The starting design is a 74-residue minibinder that lays its four-stranded sheet and loops against a MarR family winged helix-turn-helix transcriptional regulator from the Bacteroidota/Chlorobiota group. Every structure and binding outcome here is a prediction, with no experimental measurement behind it.

Target sequence: MLDKCLYFSVNSLSRIMGRLADESFGPTALSPSHAILLTTINENPGIGPNELSKILQIAPSTVTRFVDVLEKRGLIYREIEGKLSKIYNTEKGINLQPVIKSCWDSLYESYTEKLGERLSGVLNDLVKESSKKLE

Starting binder: MKVRLSDYGYYAVLETDDKELVKKLIKIFKDGDYIAKIRYDGDGYDEEKNREYAVTEEALKEAIEIMKKAIKKQ

Structure prediction before any mutation:
């Protein structure tokens, strides 16, 4: 029964992929989720928390917690313009981007070595299509 | 009880199927700049039990010690 359950299979794979991602991101001292946020800010200097929540499809409270961590680590800073919060990478945050890119490459290699690039690509496409249809 | 610990310094992943262990870990978390990721794979899905917490260095070290003790009992 469980071996034919898409729900169980997807959750199982998600945990496995999560472990691979966590292993790959050790050099950043950030979780993959925090690293994504830092990179998103680097690509969109001056972005606000509301837009971050939309782009990354995470709750506003999660954005607040993650931004606070990145700021305490000196990776980002904020500027207030009236009621708007504008968020930027610091030099330290910018300098971490090549390391983050290397971690993404390492993650890609870790699963493509076992699945192959073709299967990995087809699987990704099927998951994205399935997500859209099940919305 | 299944328990796994991955310690990356400023970031650690705390995995378990034990609901009471998750509750114990969450109780000691205090807002800080270290990252504790909870991965719960027991009965029932709960978003709060599968999320990343911003924690103090002290809270993370305590959580890691709790996990190490749980691993020894495994």
């Amino acid at each position: 029964m469980l071996d034919k359950c898409l729900y169980f299979s997807v959750n199982s794979l998600s945990r496995i992929m999560g472990r691979l991602a966590d292993e790959s991101f050790g050099p950043t001292a950030l979780s993959p989720s925090h690293a994504i946020l830092l990179t998103t800010i680097n690509e969109n200097p001056g972005i606000g928390p509301n837009e971050l929540s939309k782009i990354l499809q995470i709750a506003p409270s999660t954005v607040t917690r993650f931004v606070d961590v990145l700021e305490k680590r000196g990776l980002i800073y904020r500027e207030i313009e009236g009621k708007l919060s504008k968020i930027y990478n610091t030099e330290k945050g910018i300098n971490l981007q090549p390391v983050i890119k290397s971690c993404w490459d390492s993650l890609y290699e870790s699963y493509t070595e076992k699945l192959g690039e073709r299967l990995s690509g087809v699987l990704n496409d099927l998951v994205k299509e399935s997500s859209k249809k099940l919305e | 009880m299944k328990v796994r610990l991955s310690d990356y310094g400023y970031y650690a992943v705390l995995e378990t199927d034990d609901k009471e262990l998750v509750k114990k870990l969450i109780k000691i978390f205090k807002d800080g700049d270290y990252i504790a990721k909870i991965r719960y794979d027991g009965d029932g899905y709960d978003e709060e039990k599968n999320r990343e917490y911003a924690v103090t260095e002290e809270a993370l070290k305590e959580a890691i010690e709790i996990m190490k003790k749980a691993i020894k009992k495994q």

The binder's Tyr11, Val13, Lys37 and Arg39 gather around the target's helical Asp22. Binder Ile35 and Glu52 meet the target's Leu30 to His34 stretch, while binder loops reach target Lys72 and Arg73.

Each variant is compared with the reference, the best design so far. Substituted residues are the binder's, and the residues they touch are the target's.

## Variant 1

Tyr11 hydrogen-bonds to Asp22 and lies against Leu30 and Ser31. Ile35 touches Leu30, His34 and Val69, Arg51 sits near Arg65, and Ser6 has no steady contact. Weaker or stronger: the binder with Ser6 to Ile, Tyr11 to Ile, Ile35 to Val and Arg51 to Lys?

Result: Much weaker in the prediction, with no reliable pose. Shrinking both side chains beside Leu30 may leave that patch poorly covered.

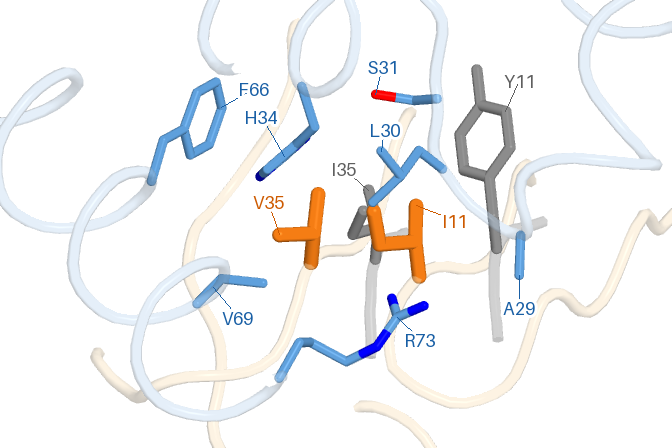
Tyr11 to Ile and Ile35 to Val near target Leu30 and His34, with old side chains gray, new ones orange and target residues blue. These views use one predicted model apiece and draw its polar contacts as dashes; a bond that most other predictions lack is treated as absent in the text.

## Variant 2

In the binder's first loop, Tyr8 rests on Asp22, Glu23 and Gly26, and Tyr10 on Ala29 and Arg73. Would I regret ordering Tyr8 to Phe with Tyr10 to Lys?

Result: No, predicted binding improves greatly, and this becomes the reference. Phe8 keeps the same partners, Lys10 keeps the backbone hydrogen bond to Arg73, and binder Tyr11 picks up Ala29. Shedding a hydroxyl may ease packing at position 8, though either substitution could be responsible.

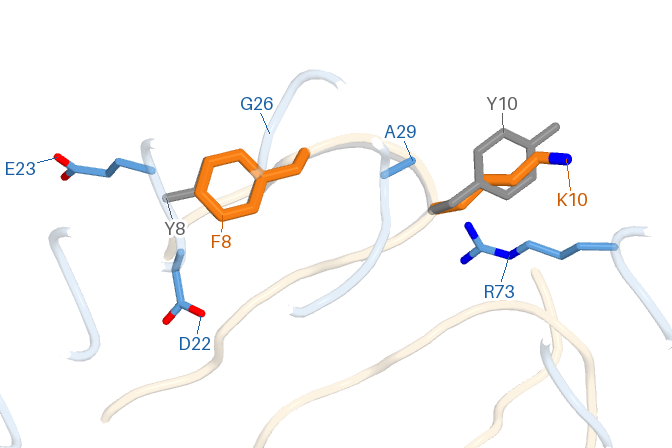
Tyr8 to Phe and Tyr10 to Lys, with target Asp22, Glu23, Gly26, Ala29 and Arg73.

## Variant 3

Phe8 covers Asp22, Glu23 and Gly26, while Tyr40 has no lasting contact. Is Phe8 to Tyr with Tyr40 to Met a downgrade?

Result: Yes, a predicted downgrade. Tyr8 touches the same residues, Met40 stays off the target, and binder Arg39 now approaches the like-charged Arg19. This fits a preference for Phe at 8 without isolating it.

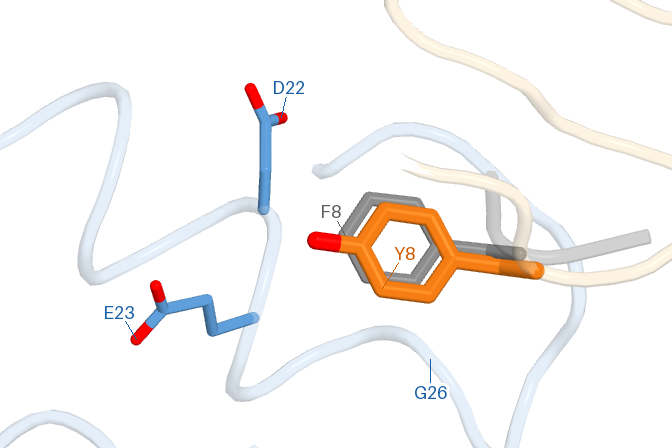
Phe8 to Tyr beside target Asp22, Glu23 and Gly26.

## Variant 4

Tyr11 hydrogen-bonds to Asp22 and covers Ala29 to Ser31. Lys37 now only grazes Asp22, and Val3 makes no steady contact. Should Val3 to Ala, Tyr11 to Phe and Lys37 to Arg be avoided?

Result: Not necessarily; predicted binding is about the same, and the reference stays. Phe11 keeps the packing without the hydrogen bond, and Arg37 forms a salt bridge with Asp22, perhaps compensating.

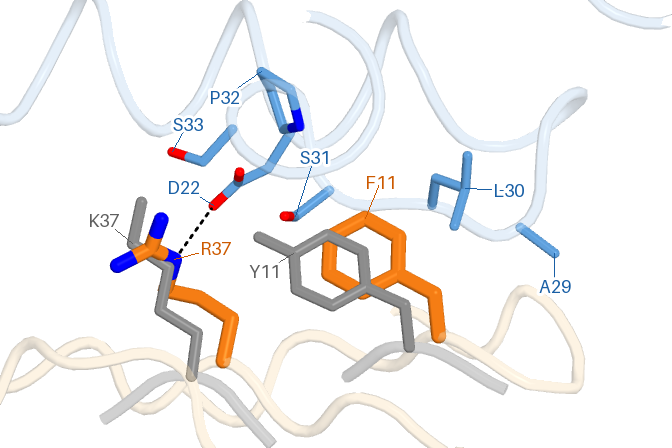
Tyr11 to Phe and Lys37 to Arg near target Asp22 and Ala29 to Ser33.

## Variant 5

Glu52, on strand 4, hydrogen-bonds to Ser31, Ser33 and His34, and Arg51 leans on Arg65. Tyr11 and Lys37 adjoin Asp22. Are Tyr11 to Lys, Lys37 to Glu, Arg51 to Ser and Glu52 to Asp likely to harm binding?

Result: Yes, the expected harm is large, and no dependable pose emerges. Glu37 would put an acid beside Asp22, and the shorter Asp52 may not reach its partners.

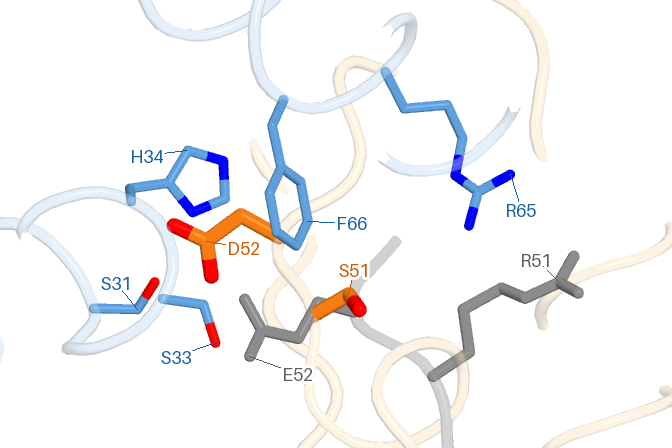
Glu52 to Asp and Arg51 to Ser, with target Ser31, Ser33, His34, Arg65 and Phe66.

## Variant 6

Val13 touches Asp22, Gly32 brushes Val69 and Lys72, and Glu52 holds its hydrogen bonds beside Phe66. What do Val13 to Ile, Gly32 to Asn and Glu52 to Lys do to the strength of the complex?

Result: They weaken it sharply in the model, leaving its placement uncertain. Lysine cannot accept hydrogen bonds as a carboxylate does, which makes position 52 a suspect.

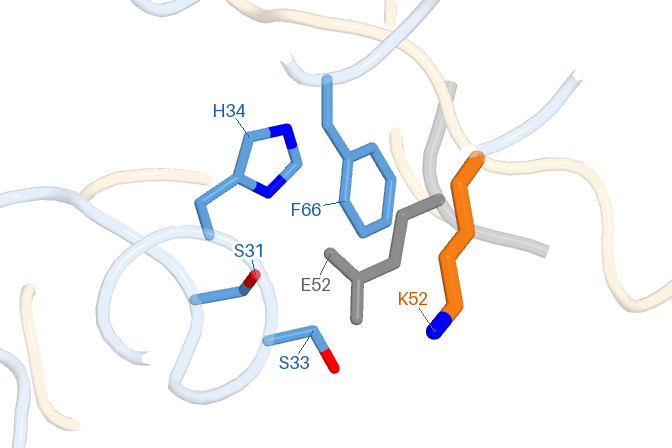
Glu52 to Lys, laid onto the reference pose near target Ser31, Ser33, His34 and Phe66.

## Variant 7

Tyr11 bonds to Asp22, Lys37 grazes it, and Ala54 just reaches Val69. Weaker or stronger: the binder with Tyr11 to Phe, Lys37 to Arg and Ala54 to Ser?

Result: Stronger, as predicted, and all three carry forward. Phe11 retains the ring's packing, and Arg37 both lies against Asp22 and pairs with its charge. Binder Ser6 gains a hydrogen bond to Glu23 and binder Tyr45 meets Arg15, though binder Asp31 loses its salt bridge to Lys72. Compared with variant 4, this keeps Val3 and adds Ser54, whose faint contacts with Arg65 and Val69 hardly explain the difference.

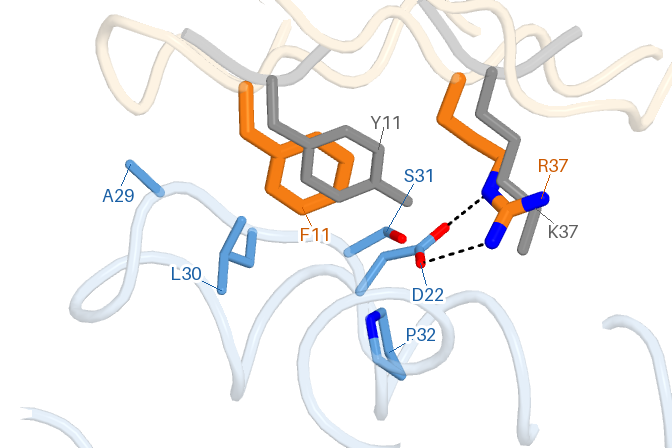
Tyr11 to Phe and Lys37 to Arg beside target Asp22 and Ala29 to Pro32.

## Variant 8

Lys10 holds Arg73, Val13 and Arg37 touch Asp22, and Tyr45 rests on Arg15. Would I regret ordering Lys10 to Arg, Val13 to Phe, Arg37 to Lys and Tyr45 to Phe?

Result: Probably; computed binding gets much worse. Arg10 brings like charge close to Arg73, Phe13 extends to Arg19, Lys37 keeps the salt bridge, and Phe45 only skims Arg15. Repulsion or crowding could contribute.

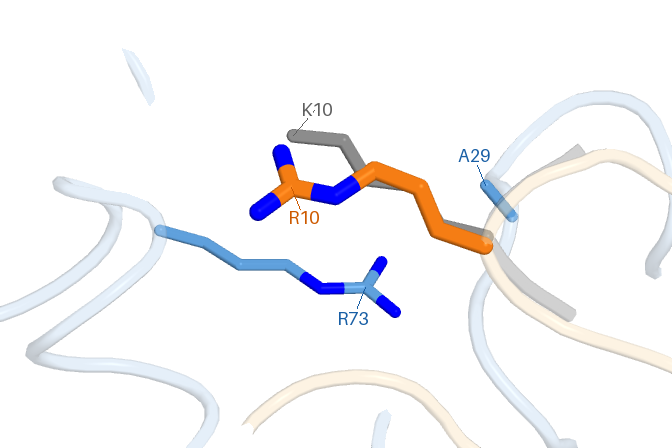
Lys10 to Arg beside target Ala29 and Arg73.

## Variant 9

Phe11 and Ile35 share Leu30, Arg37 pairs with Asp22, and Glu52 bonds to Ser31, Ser33 and His34. Should Phe11 to Gln, Ile35 to Val, Arg37 to Met and Glu52 to Asn count as a downgrade?

Result: Yes, a steep predicted downgrade, without a trustworthy pose. Losing a ring and two charges together probably strips away too much of the central interface.

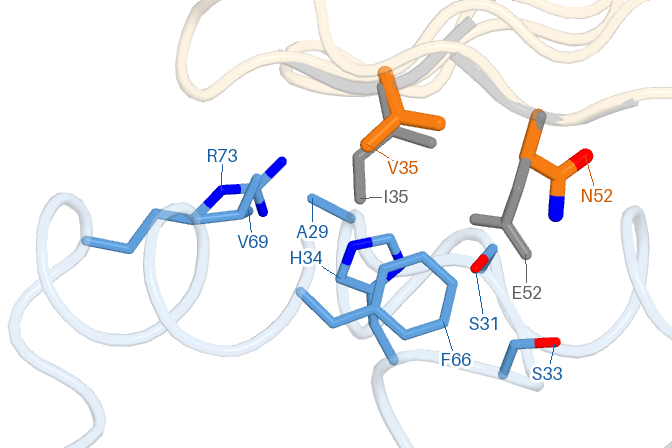
Glu52 to Asn and Ile35 to Val, laid onto the reference pose near target Ser31, His34, Phe66 and Val69.

## Variant 10

Phe8 lies on Glu23 and Gly26, and Lys10 on Arg73. Arg39 forms a salt bridge with Asp22, hydrogen-bonds to the Gly18 backbone and touches Arg19. Should Phe8 to Tyr, Lys10 to Met and Arg39 to Ala be avoided?

Result: Yes, modelled binding drops heavily. Ala39 contacts nothing steadily, Met10 loses the backbone bond to Arg73, and Tyr8 shifts from Gly26 to Asp22. Binder Phe11 also leaves Ala29 and Leu30. Removing an arginine with several partners is a plausible cause.

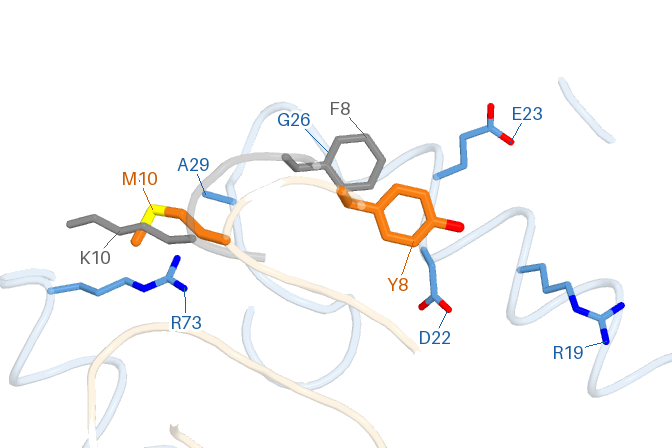
Phe8 to Tyr and Lys10 to Met, with target Asp22, Glu23, Gly26, Ala29 and Arg73.

## Variant 11

Ser6 hydrogen-bonds to Glu23 beside Phe8, Glu15 pairs with Arg19, and Asp33 meets Lys72 and Arg73. Are Ser6 to Ile, Phe8 to Tyr, Glu15 to Thr and Asp33 to Leu likely to be harmful?

Result: Yes, very harmful by prediction. Ile6 merely touches Glu23, and Thr15 loses Arg19. Tyr8 bonds to the Glu23 backbone and Leu33 keeps its predecessor's contacts, but this apparently cannot offset the lost polar pairs.

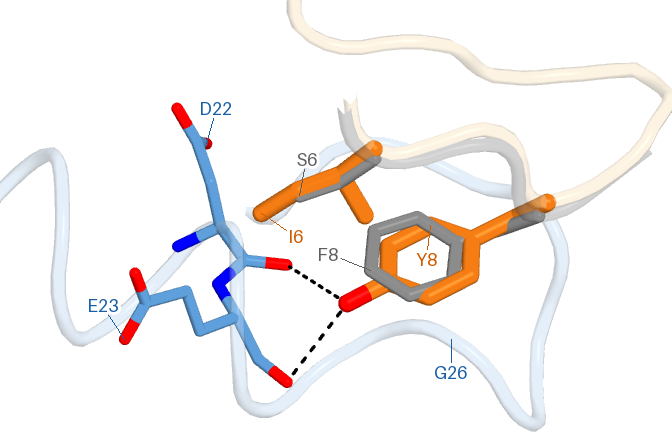
Phe8 to Tyr and Ser6 to Ile beside target Asp22, Glu23 and Gly26.

## Variant 12

Phe11 and Val13 touch Asp22, Phe11 and Ile35 cover Leu30, and Arg51 is near Arg65. What do Phe11 to Arg, Val13 to Ile, Ile35 to Val and Arg51 to Gln do to the complex?

Result: They are predicted to weaken it greatly, and no clear pose remains. Arginine might complement Asp22, but it seems a poor replacement for a ring against Ala29 and Leu30.

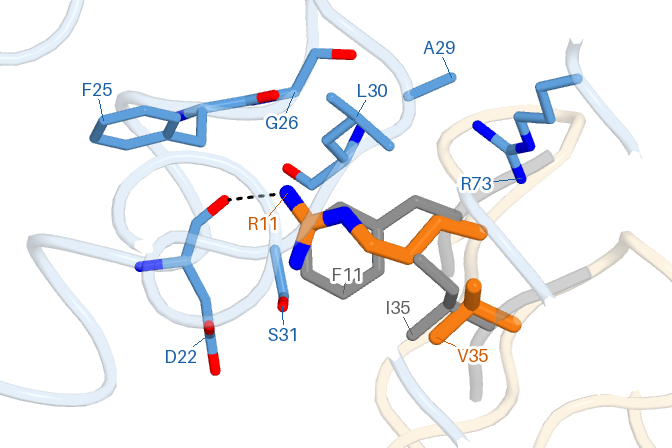
Phe11 to Arg and Ile35 to Val near target Asp22, Ala29, Leu30 and Ser31.

## Variant 13

Ser6 bonds to Glu23, Glu15 pairs with Arg19, and Tyr45 touches Arg15. Weaker or stronger: the binder with Ser6 to Pro, Glu15 to Phe and Tyr45 to Met?

Result: Far weaker in the model, which finds no convincing pose. Two polar partners of the target helix disappear, and proline may distort strand 1.

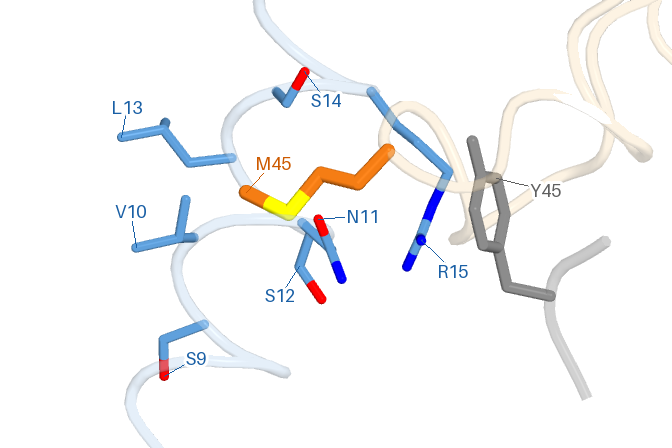
Tyr45 to Met, laid onto the reference pose beside target Ser9 to Arg15.

## Variant 14

Lys10 touches Arg73, Phe11 spans Asp22 and Ala29 to Ser31, Arg37 pairs with Asp22, and Arg51 neighbours Arg65. Would I regret ordering Lys10 to Glu, Phe11 to His, Arg37 to Lys and Arg51 to Lys?

Result: Probably; expected binding falls a long way. Glu10 gains a salt bridge to Arg73, Lys37 keeps one to Asp22, and Lys51 leaves Arg65. However, His11 retains only Leu30 and Ser31, and binder Arg39 loses its Gly18 bond. Better charge matching seems insufficient when central contacts erode.

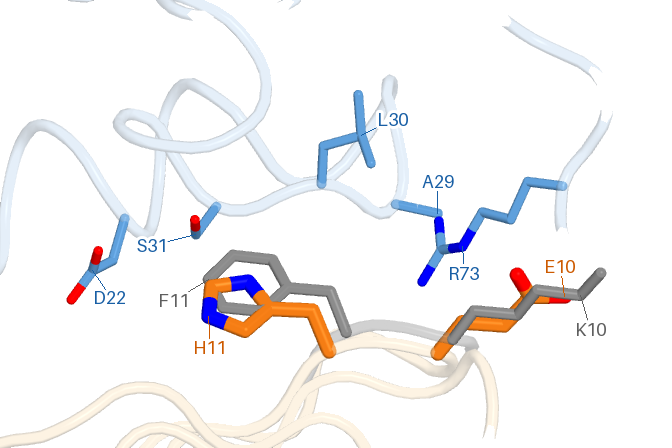
Phe11 to His and Lys10 to Glu, with target Asp22, Ala29, Leu30, Ser31 and Arg73.

## Variant 15

Tyr45, in a loop, rests on Arg15, while Val3, Lys49 and Leu60 have no steady contacts. Is the combination of Val3 to Ala, Tyr45 to Phe, Lys49 to Leu and Leu60 to Phe a downgrade?

Result: No, a predicted upgrade, and it becomes the reference. Phe45 spreads across the target's Phe8, Asn11, Ser12 and Arg15. The backbones of binder Gly42 and Gly44 hydrogen-bond to Arg15, and binder Asp41 pairs with Arg19. Phe45 made little contact in variant 8, so the other substitutions, though off the interface, may help position the loop.

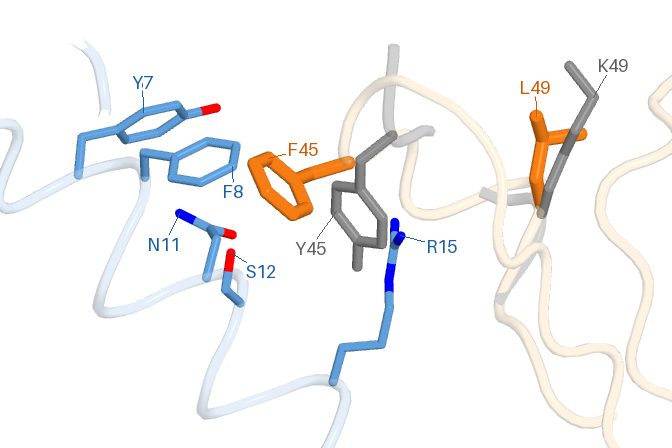
Tyr45 to Phe and Lys49 to Leu, with target Tyr7, Phe8, Asn11, Ser12 and Arg15.

## Variant 16

Lys10 holds Arg73, Glu15 pairs with Arg19, Ile35 touches Leu30, His34 and Val69, and Arg51 lies near Arg65. Should Lys10 to Trp, Glu15 to Tyr, Ile35 to Asn and Arg51 to Phe be avoided?

Result: Yes, predicted binding drops sharply. Trp10 adds Ala29, Tyr15 bonds to Glu23, and Phe51 has no steady partner. Asn35 trades its packing for a hydrogen bond to Arg73, and both Glu15's and binder Asp41's salt bridges to Arg19 vanish. These losses likely outweigh the gains.

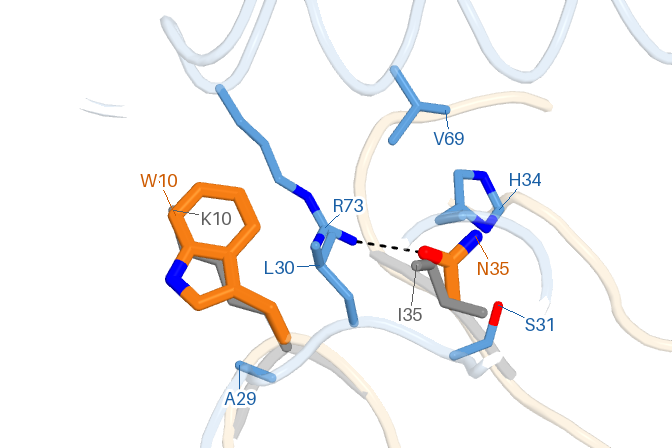
Ile35 to Asn and Lys10 to Trp near target Ala29, Leu30, His34, Val69 and Arg73.

## Variant 17

Ile35 sits against Leu30, His34 and Val69, and Glu52 bonds to Ser31, Ser33 and His34. Are Ile35 to Glu and Glu52 to Lys likely to be harmful?

Result: Yes, severely so in the prediction, with no settled pose. One puts charge on a largely hydrophobic patch and the other removes a hydrogen-bond acceptor; either might suffice.

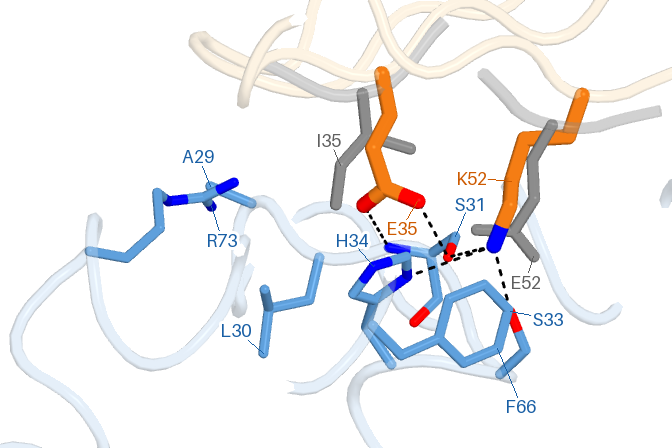
Ile35 to Glu and Glu52 to Lys, with target Leu30, Ser31, Ser33, His34 and Phe66.

## Variant 18

Phe8 covers Glu23 and Gly26, Phe11 spans Asp22 and Ala29 to Ser31, and Arg39 links Gly18, Arg19 and Asp22. What do Phe8 to Met, Phe11 to Val and Arg39 to Lys do to the complex?

Result: They greatly reduce its computed strength, and the pose becomes unreliable. Hydrophobicity and charge are preserved, suggesting that flat rings or arginine's multiple hydrogen-bond donors matter too.

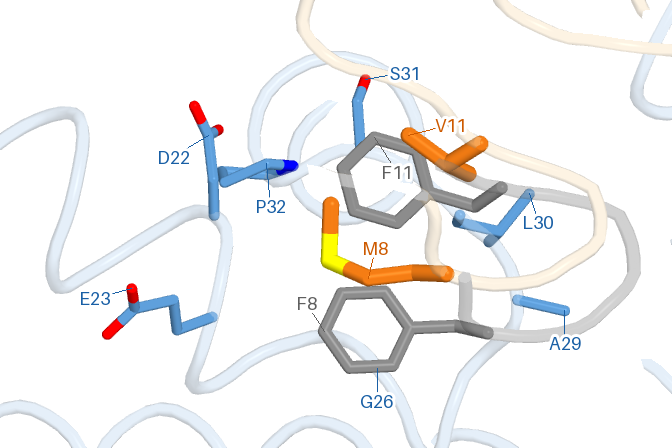
Phe11 to Val and Phe8 to Met near target Asp22, Glu23, Gly26 and Ala29 to Pro32.

## What the target favors

The best design is variant 15, which also carries the substitutions of variants 2 and 7. It has a confidently modelled interface and is predicted to bind far better than the start.

Final binder: MKARLSDFGKFAVLETDDKELVKKLIKIFKDGDYIARIRYDGDGFDEELNREYSVTEEAFKEAIEIMKKAIKKQ

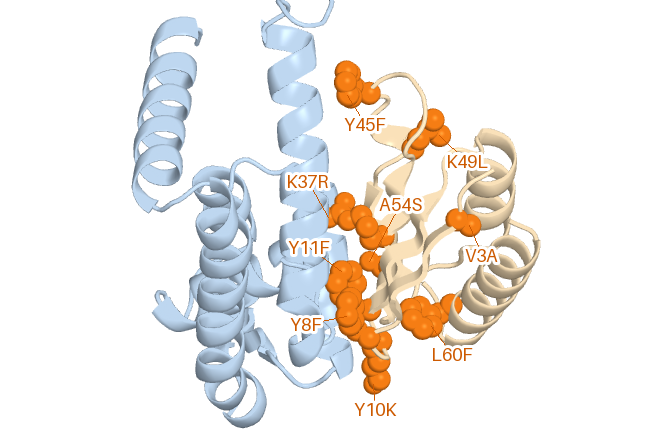
The final complex, with the target pale blue, the binder pale orange and side chains that differ from the start as orange spheres.

Because substitutions came in groups, individual preferences remain inferences. At the centre, the predictions favor Phe or Tyr at binder position 11 and Ile at 35 over target Leu30, with binder Glu52 bonding to target Ser31, Ser33 and His34. Every variant departing from these fares far worse.

Along the target helix, they favor complementary chemistry: binder Arg37 and Arg39 for Asp22, Glu15 and Asp41 for Arg19, Ser6 for Glu23, and Phe8 over Gly26. At the edges, binder Lys10 and Asp33 hold target Arg73 through backbone hydrogen bonds, and the loop bearing binder Phe45 extends the interface around target Arg15.

The predictions argue against shrinking or charging the binder's hydrophobic centre, shortening or reversing its Glu52, and giving up established packing for a new salt bridge or hydrogen bond.